Side-chain replacements in a minibinder against an FHA domain-containing protein

The target is an FHA domain-containing protein from Pseudomonadota.

Target sequence: MASIIQLVDGVIANRFEIPESGLKFGRTSANTVLIDDLAVSSEHAQITLNKDERGHRQYILRDMHSTNGSFINEQRVEEQRLMHKDVVRIGWNNFTFIDEEQADIDMERTRQVKKSWIPGVYYSKD

Starting minibinder sequence: QEVINMKIKGKQLLIIRNAGRVVEIGPDGTEYGARVILTINKNAGTISFTMAFDKPVKVPKAVRRRMKRKARRAALRALREILAEQ

A model of the two together, with the target as the first chain:
């Protein structure tokens, strides 16, 4: 399962696993990711899941005709497959796409976050 | 966690609220500003806030601490508004 990581000033603010039903981003409560940001359209973008010819999961970002556009790595897109570590921008919000199938070996190699040296630790309260 | 689950209803999985902007003036007169972002993650049962600074400059420690206190108050105000909407 892939995840998105909300980044603020390069700091991880939140982590969220993408459900099989995908995600819908927008300013109204009809969306599963509700963003109270005037630069975000009522129905702004969505991430959907497909399977490729080998049965591997693909995550597709699709702009839903938003006023300000949807961006991958600061390039405007209408519809594009997300790749591991792509940065998605919707309005003033940045999310990093993490594909866990591709990241599993890297996490084992780092030997882990919770027991290792962690300089610049993320701060989260409440 | 449980408070979040009991109070935030609907189909949203993640709520990102703009909690306003905080500003401080440093000892040399430099203005430091940041937007306060409140995030409610219903699946993790967490509430957090962060500051998105206007400029990528180093913020003096004392200034950052004061801004964080202001940001926390702004985030709590925004959270109360969300809870009242439920």

All structures and changes in binding described here are computed predictions, with nothing measured at the bench.

The first design, L14S+F53L, scores below the starting sequence. In the binder's first strand, Leu14 pairs its backbone with target Thr32 and Leu34 and rests its side chain on Val33. Serine keeps the pairing and reaches target Asn14 and Phe16, but gives up Val33. In the third strand, F53L loses a backbone hydrogen bond to target Asp9. The binder also shifts, taking its Leu13 and Asn43 off target Phe16. Either replacement could be responsible, and the start remains the working design.

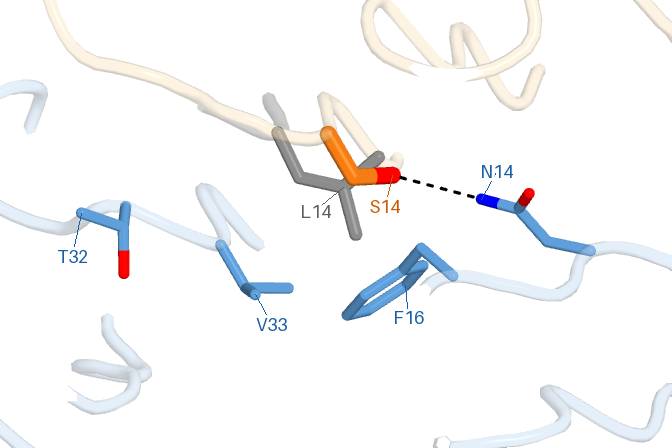
L14S beside target Asn14, Phe16, Thr32 and Val33, with the old side chain gray, the new one orange and target residues blue. The close-ups each come from a single predicted structure, whose polar contacts are dashed; the description keeps to bonds found in a majority of the models.

L14G+R35S also comes out behind in the prediction. Glycine removes the side chain that covers target Val33 and is generally a poor strand former, while binder Arg35, in the second strand, only grazes target Trp92 to begin with. That makes L14G the likelier cause, although the variant has no reliable placement to inspect.

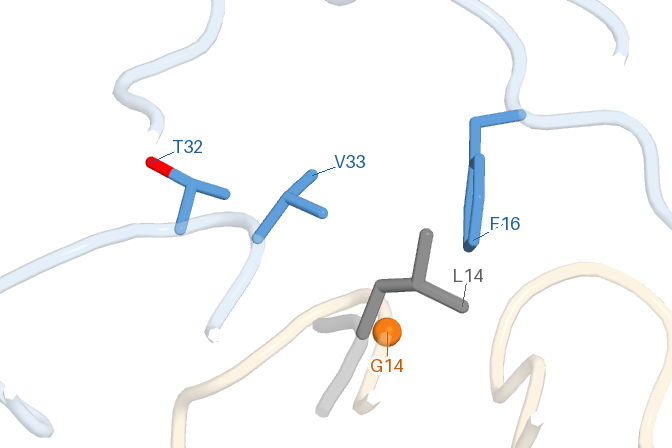
L14G with target Phe16, Thr32 and Val33.

R17E+N43Q scores far below the working design. Binder Arg17, in the first strand, forms a salt bridge with target Asp36, and the binder's loop residue Asn43 touches target Phe16. The new complex is too uncertain to read, but glutamate would put a negative charge beside that aspartate, so repulsion is a reasonable guess.

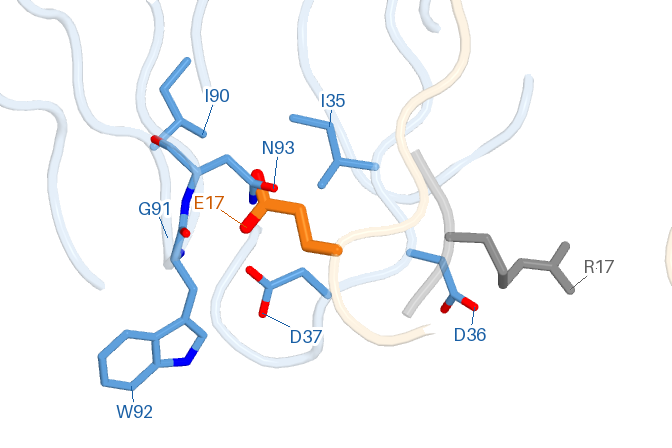
R17E among target residues including Ile35, Asp36, Asp37 and Trp92.

With K11F alone, the design comes out behind. The binder's loop residue Lys11 touches target Ala30, and phenylalanine extends that contact to Asn31 and Thr32. However, the binder moves and its Phe53 loses the backbone hydrogen bond to target Asp9. The extra local packing may come at the expense of the fit elsewhere.

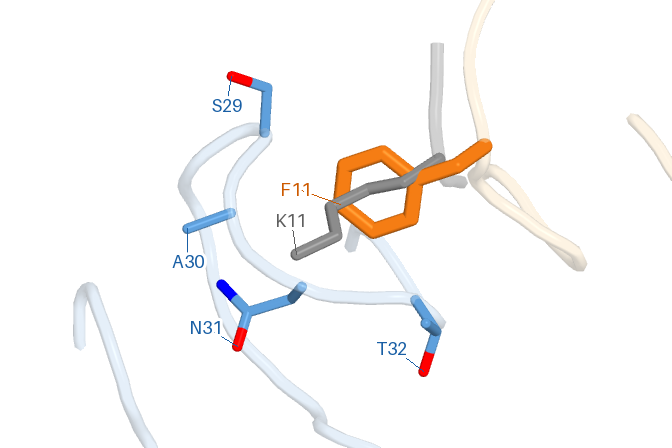
K11F beside target Ser29, Ala30, Asn31 and Thr32.

T39S+A52K scores about level with the working design and is not kept. In the binder's second strand, Thr39 hydrogen bonds to target Gln6 and leans on Asn14, whereas serine bonds to Asn14 instead. In the third strand, the new Lys52 lies against target Val8 and forms a salt bridge with Asp9, both of which alanine hardly reaches. Gains and losses may cancel, or neither change may matter much.

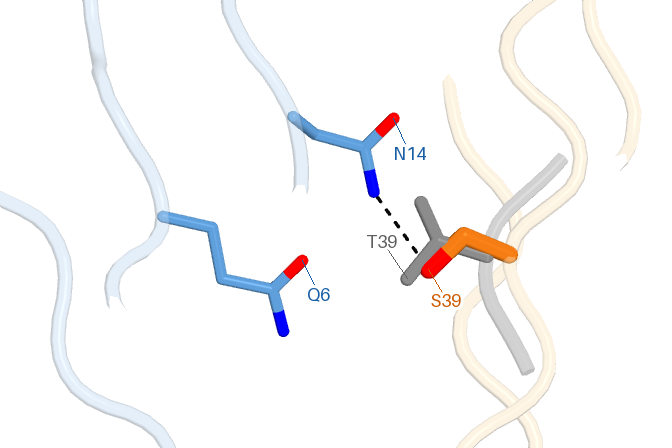
T39S with target Gln6 and Asn14.

The prediction puts N41H+I47Y behind. Binder Asn41, in the second strand, hydrogen bonds to target Asn14 and to the backbone of Arg15. Histidine keeps only the Asn14 interaction, and binder Asn43 comes away from target Phe16. Binder position 47, in the third strand, has no lasting target contact with either side chain, so the lost bond to Arg15 is the more visible explanation.

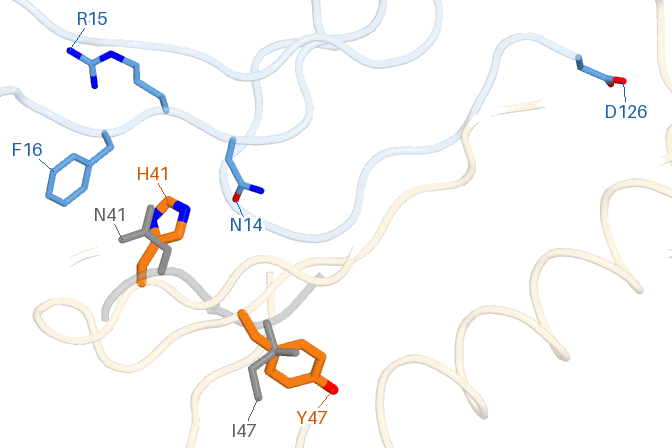
N41H and I47Y with target Asn14, Arg15, Phe16 and Asp126.

N41W on its own scores below the working design too. No dependable binding arrangement emerges for it. A bulky indole probably cannot reproduce the hydrogen bonds that the small amide makes with target Asn14 and Arg15.

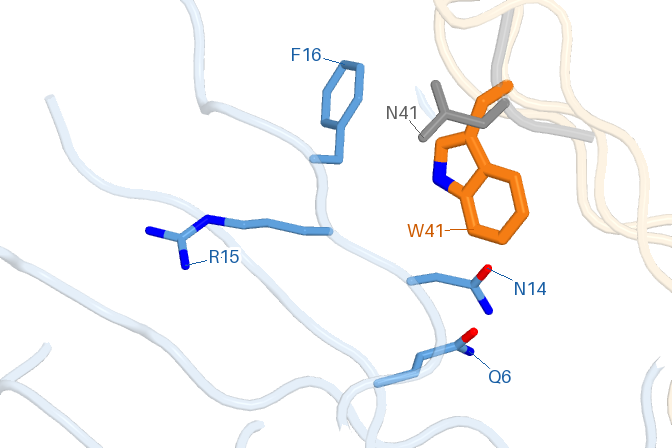
N41W near target Gln6, Asn14, Arg15 and Phe16.

T39L+N41W comes out far behind, again without a trustworthy placement. The drop is larger than with tryptophan alone, which points to an added cost from T39L. Leucine is bigger than threonine and lacks the hydroxyl that bonds to target Gln6, so the pair presumably leaves this polar patch without suitable partners.

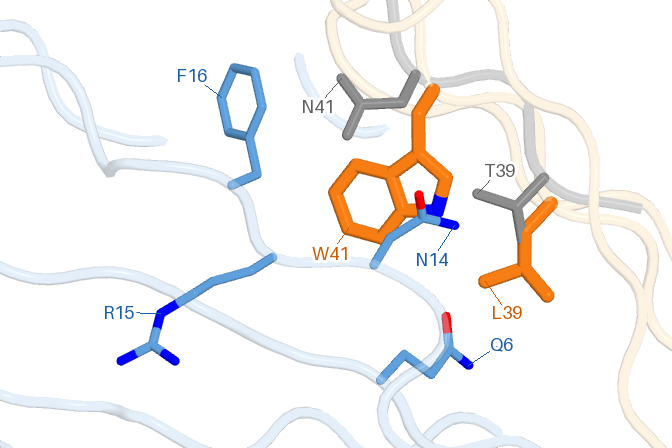
T39L and N41W near target Gln6, Asn14, Arg15 and Phe16.

N43Q by itself comes out ahead in the prediction and becomes the working design. Asparagine in this binder loop touches only target Phe16. With a shift of the binder, glutamine keeps that contact, lies against target Glu17 and hydrogen bonds to its backbone. The extra methylene seems to give the amide the reach it needs. This also suggests that R17E is what hurts the earlier R17E+N43Q design.

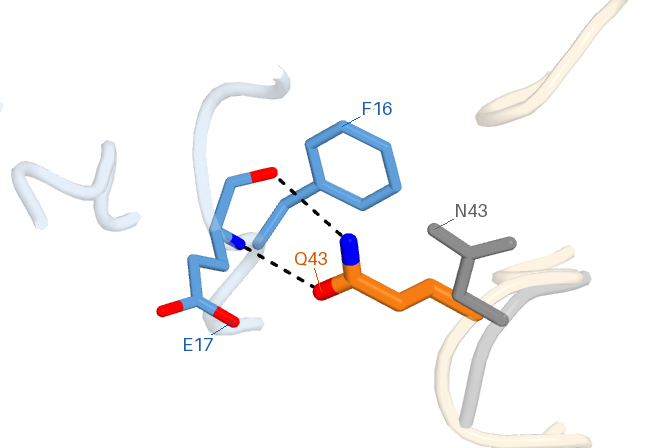
N43Q with target Phe16 and Glu17.

I16Y+R17G scores far below the new working design. Binder Ile16, in the first strand, pairs its backbone with target Leu34 and Asp36 and nestles against Ile35 and Phe95. Tyrosine may be too large for that spot, while glycine removes the salt bridge to target Asp36 and could loosen the strand. The variant cannot be placed with confidence, and the two effects cannot be separated.

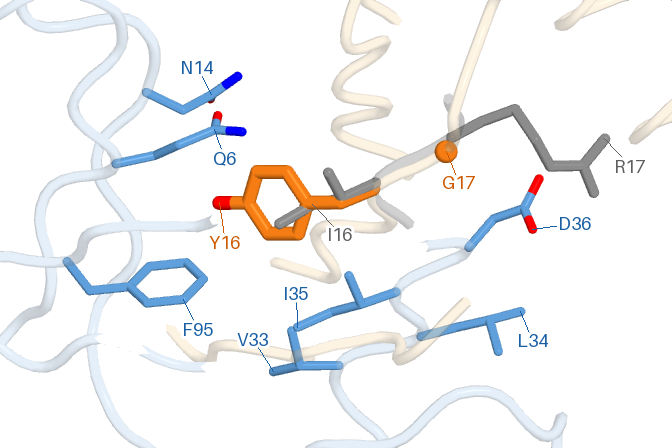
I16Y and R17G among target residues including Leu34, Ile35, Asp36 and Phe95.

L13Q+R17K scores above the working design, and both replacements are carried forward. At binder loop position 13, glutamine keeps leucine's contact with target Phe16 and its backbone bond to Thr32, though it no longer packs against Thr32. Lysine preserves the salt bridge to target Asp36. Meanwhile, binder Leu14 gains contact with target Phe16, and binder Gln12 loses a hydrogen bond to the backbone of target Ser29. These small exchanges do not clearly explain the gain.

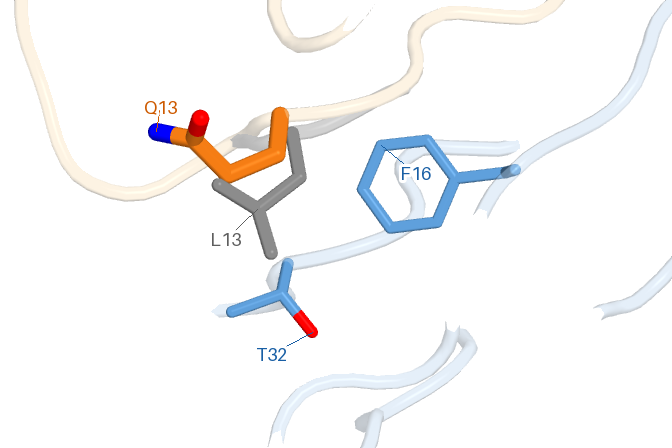
L13Q beside target Phe16 and Thr32.

L38Y+S48L falls behind in the prediction. In the working design, third-strand Ser48 hydrogen bonds to target Asn14 and touches Val121, and leucine trades both for contact with Ala13. The binder shifts, and its Gln13 loses target Phe16 and the backbone pairing with Thr32, bonding to the Ser29 and Asn31 backbones instead. Binder position 38, in the second strand, makes no consistent target contact either way, so S48L looks the likelier cause, though tyrosine could disturb the fold.

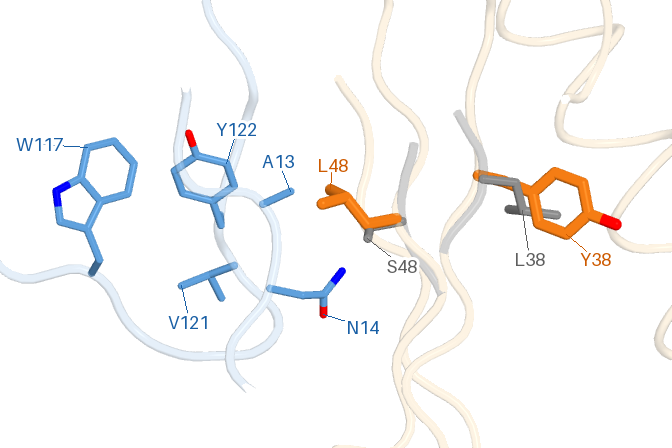
L38Y and S48L with target Ala13, Asn14, Trp117, Val121 and Tyr122.

P56K leaves the prediction essentially unchanged and is not adopted. Neither proline nor lysine in this binder loop holds a contact with the target. The backbone hydrogen bond from binder Phe53 to target Asp9 disappears, which suggests that losing it does not by itself account for the K11F result.

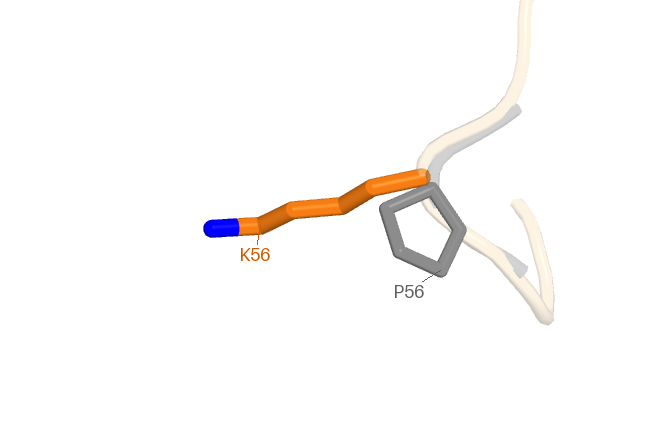
P56K, with no target residue near enough to draw.

N41L comes out far behind the working design. Leucine touches target Phe16 but cannot make asparagine's hydrogen bonds to Asn14 and the Arg15 backbone. The binder moves, its Gln12 leaves target Leu34, and its Gln13 again swaps target Phe16 and the Thr32 pairing for bonds to Ser29 and Asn31. Since leucine is close to asparagine in size, and histidine and tryptophan also score below it, the amide's particular hydrogen bonding appears to be what counts.

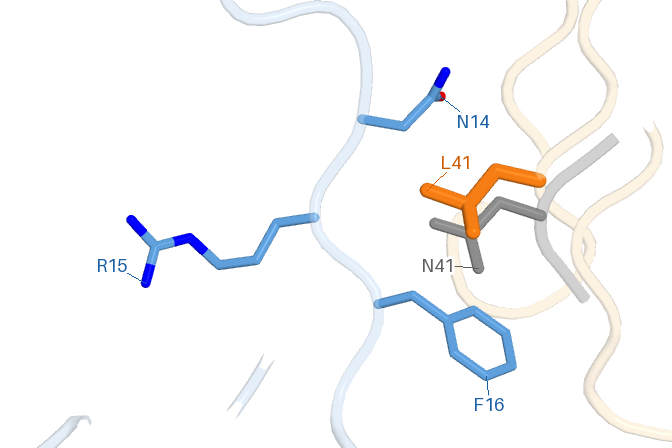
N41L with target Asn14, Arg15 and Phe16.

A52H+K68G scores about the same, so the working design stands. Histidine at binder position 52 only brushes target Val8, and glycine removes the hydrogen bond and packing between Lys68, in the binder's helix, and target Tyr122. The binder shifts, separating its Ile37 from target Val8 and breaking the bond from its Phe53 to target Asp9. None of these contacts seems decisive.

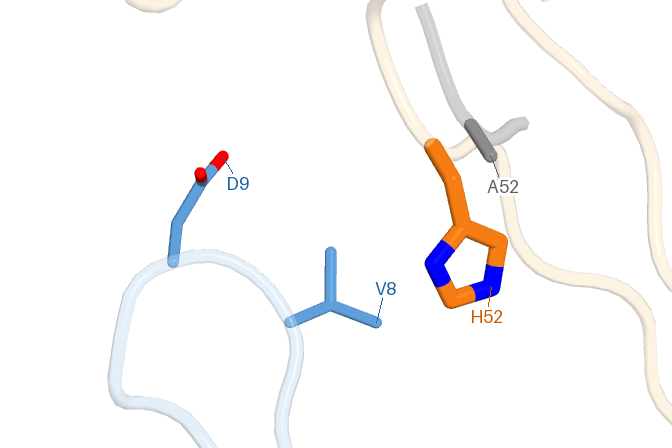
A52H beside target Val8 and Asp9.

The prediction places K17M+T50A ahead, and this becomes the working design. Methionine still lies against target Asp36 but has no charge for a salt bridge. In the binder's third strand, alanine keeps threonine's contact with target Val8. No new contact explains the gain, and neither replacement is tested alone, but the salt bridge is evidently dispensable in this design.

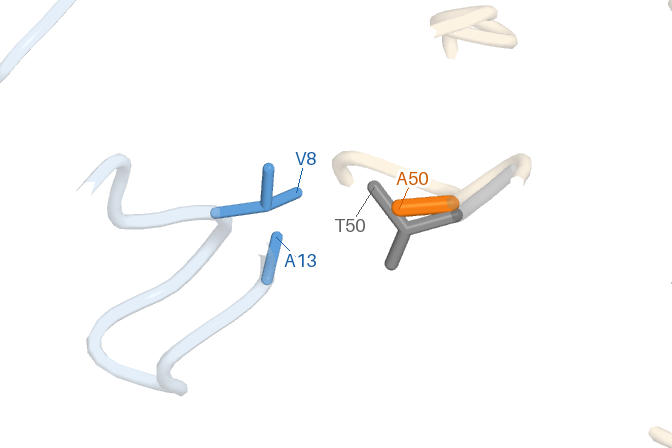
T50A with target Val8 and Ala13.

Q13G comes out roughly even and is not carried forward. Glycine loses the contact with target Phe16 but keeps the backbone pairing with Thr32. Nearby, binder Gln12 regains its bond to target Ser29, and binder Lys11 leaves target Ala30. The backbone at binder position 13 probably matters more than the side chain.

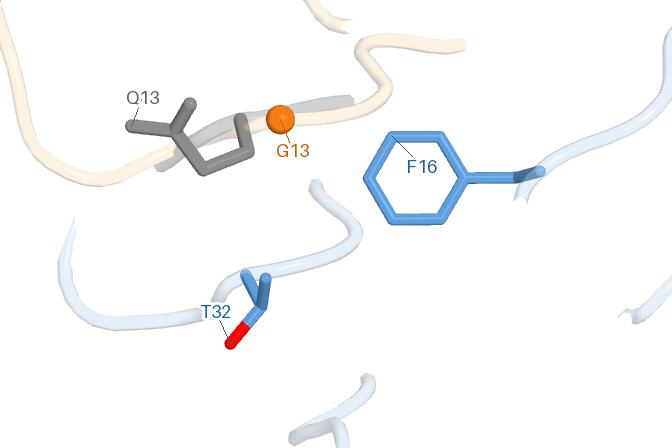
Q13G beside target Phe16 and Thr32.

K11R+L14E scores far below the working design. Binder Lys11 touches target Ala30, and arginine is a conservative substitute. Binder Leu14, however, sits against target Phe16 and Val33, where burying a carboxylate should be costly. The predicted complex is too uncertain to confirm this, but it fits the earlier serine and glycine designs, which also remove this hydrophobic side chain.

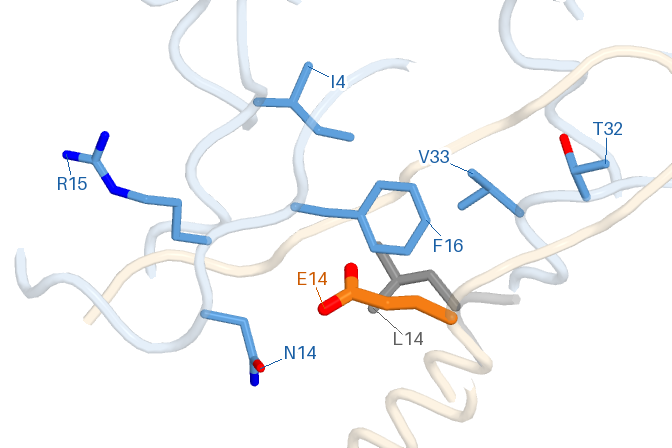
L14E among target residues including Ile4, Phe16, Thr32 and Val33.

Q43L comes out behind in the prediction. Leucine still touches target Phe16 but loses glutamine's packing on Glu17 and the hydrogen bond to its backbone. Binder Ser48 also loses its bond to target Asn14. Both asparagine and leucine miss target Glu17 and score below glutamine, suggesting that this position needs length and a polar tip together.

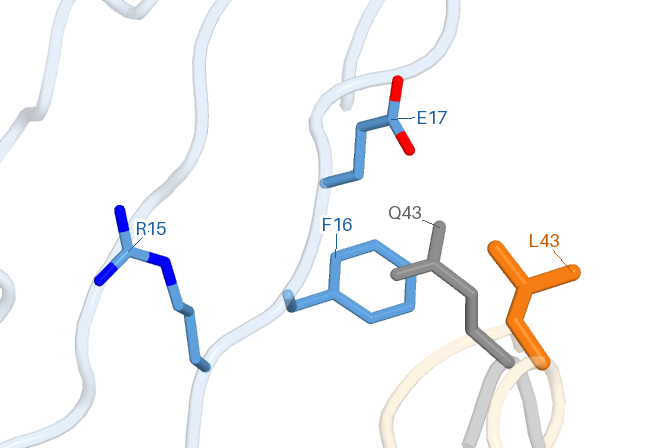
Q43L with target Arg15, Phe16 and Glu17.

The best design overall carries L13Q+R17M+N43Q+T50A relative to the start. It scores far above the starting sequence, and its interface is predicted with confidence.

Final sequence: QEVINMKIKGKQQLIIMNAGRVVEIGPDGTEYGARVILTINKQAGTISFAMAFDKPVKVPKAVRRRMKRKARRAALRALREILAEQ

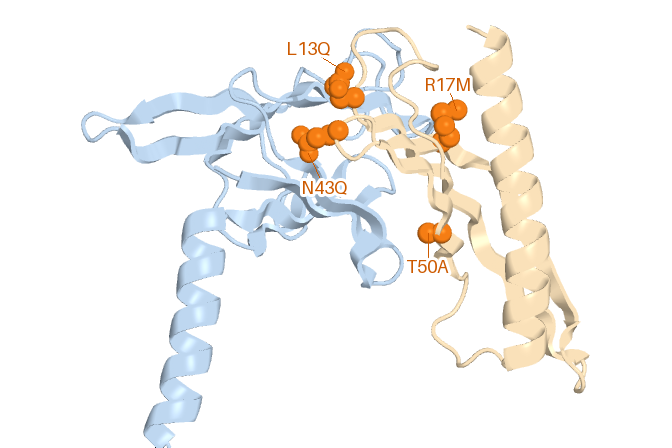
The whole final complex, with the target pale blue, the binder pale orange and side chains that differ from the start as orange spheres.

For this target, the predictions favor a binder whose residues 13 to 16 pair backbone to backbone with target Thr32, Leu34 and Asp36. Along that stretch they favor aliphatic side chains, with binder Leu14 against target Phe16 and Val33, and binder Ile16 against target Ile35 and Phe95. Designs that replace either come out behind, although each carries a second replacement. Binder position 13 tolerates even glycine, and position 17 accepts a long positive or neutral side chain beside target Asp36. Glutamate there is best avoided, and glycine is suspect.

Beside that strand, the predictions favor polar side chains of suitable length. Binder Asn41, bonding to target Asn14 and the Arg15 backbone, is the clearest case, followed by binder Gln43, which reaches the backbone of target Glu17. Small hydroxyl residues suit binder positions 39 and 48, near target Gln6 and Asn14, and alanine suffices at binder position 50, against target Val8. The main things to avoid are leucine or aromatic rings in place of these hydrogen-bonding residues, and phenylalanine at binder position 11. Contacts with target Asp9 and Tyr122 appear to add little to predicted binding.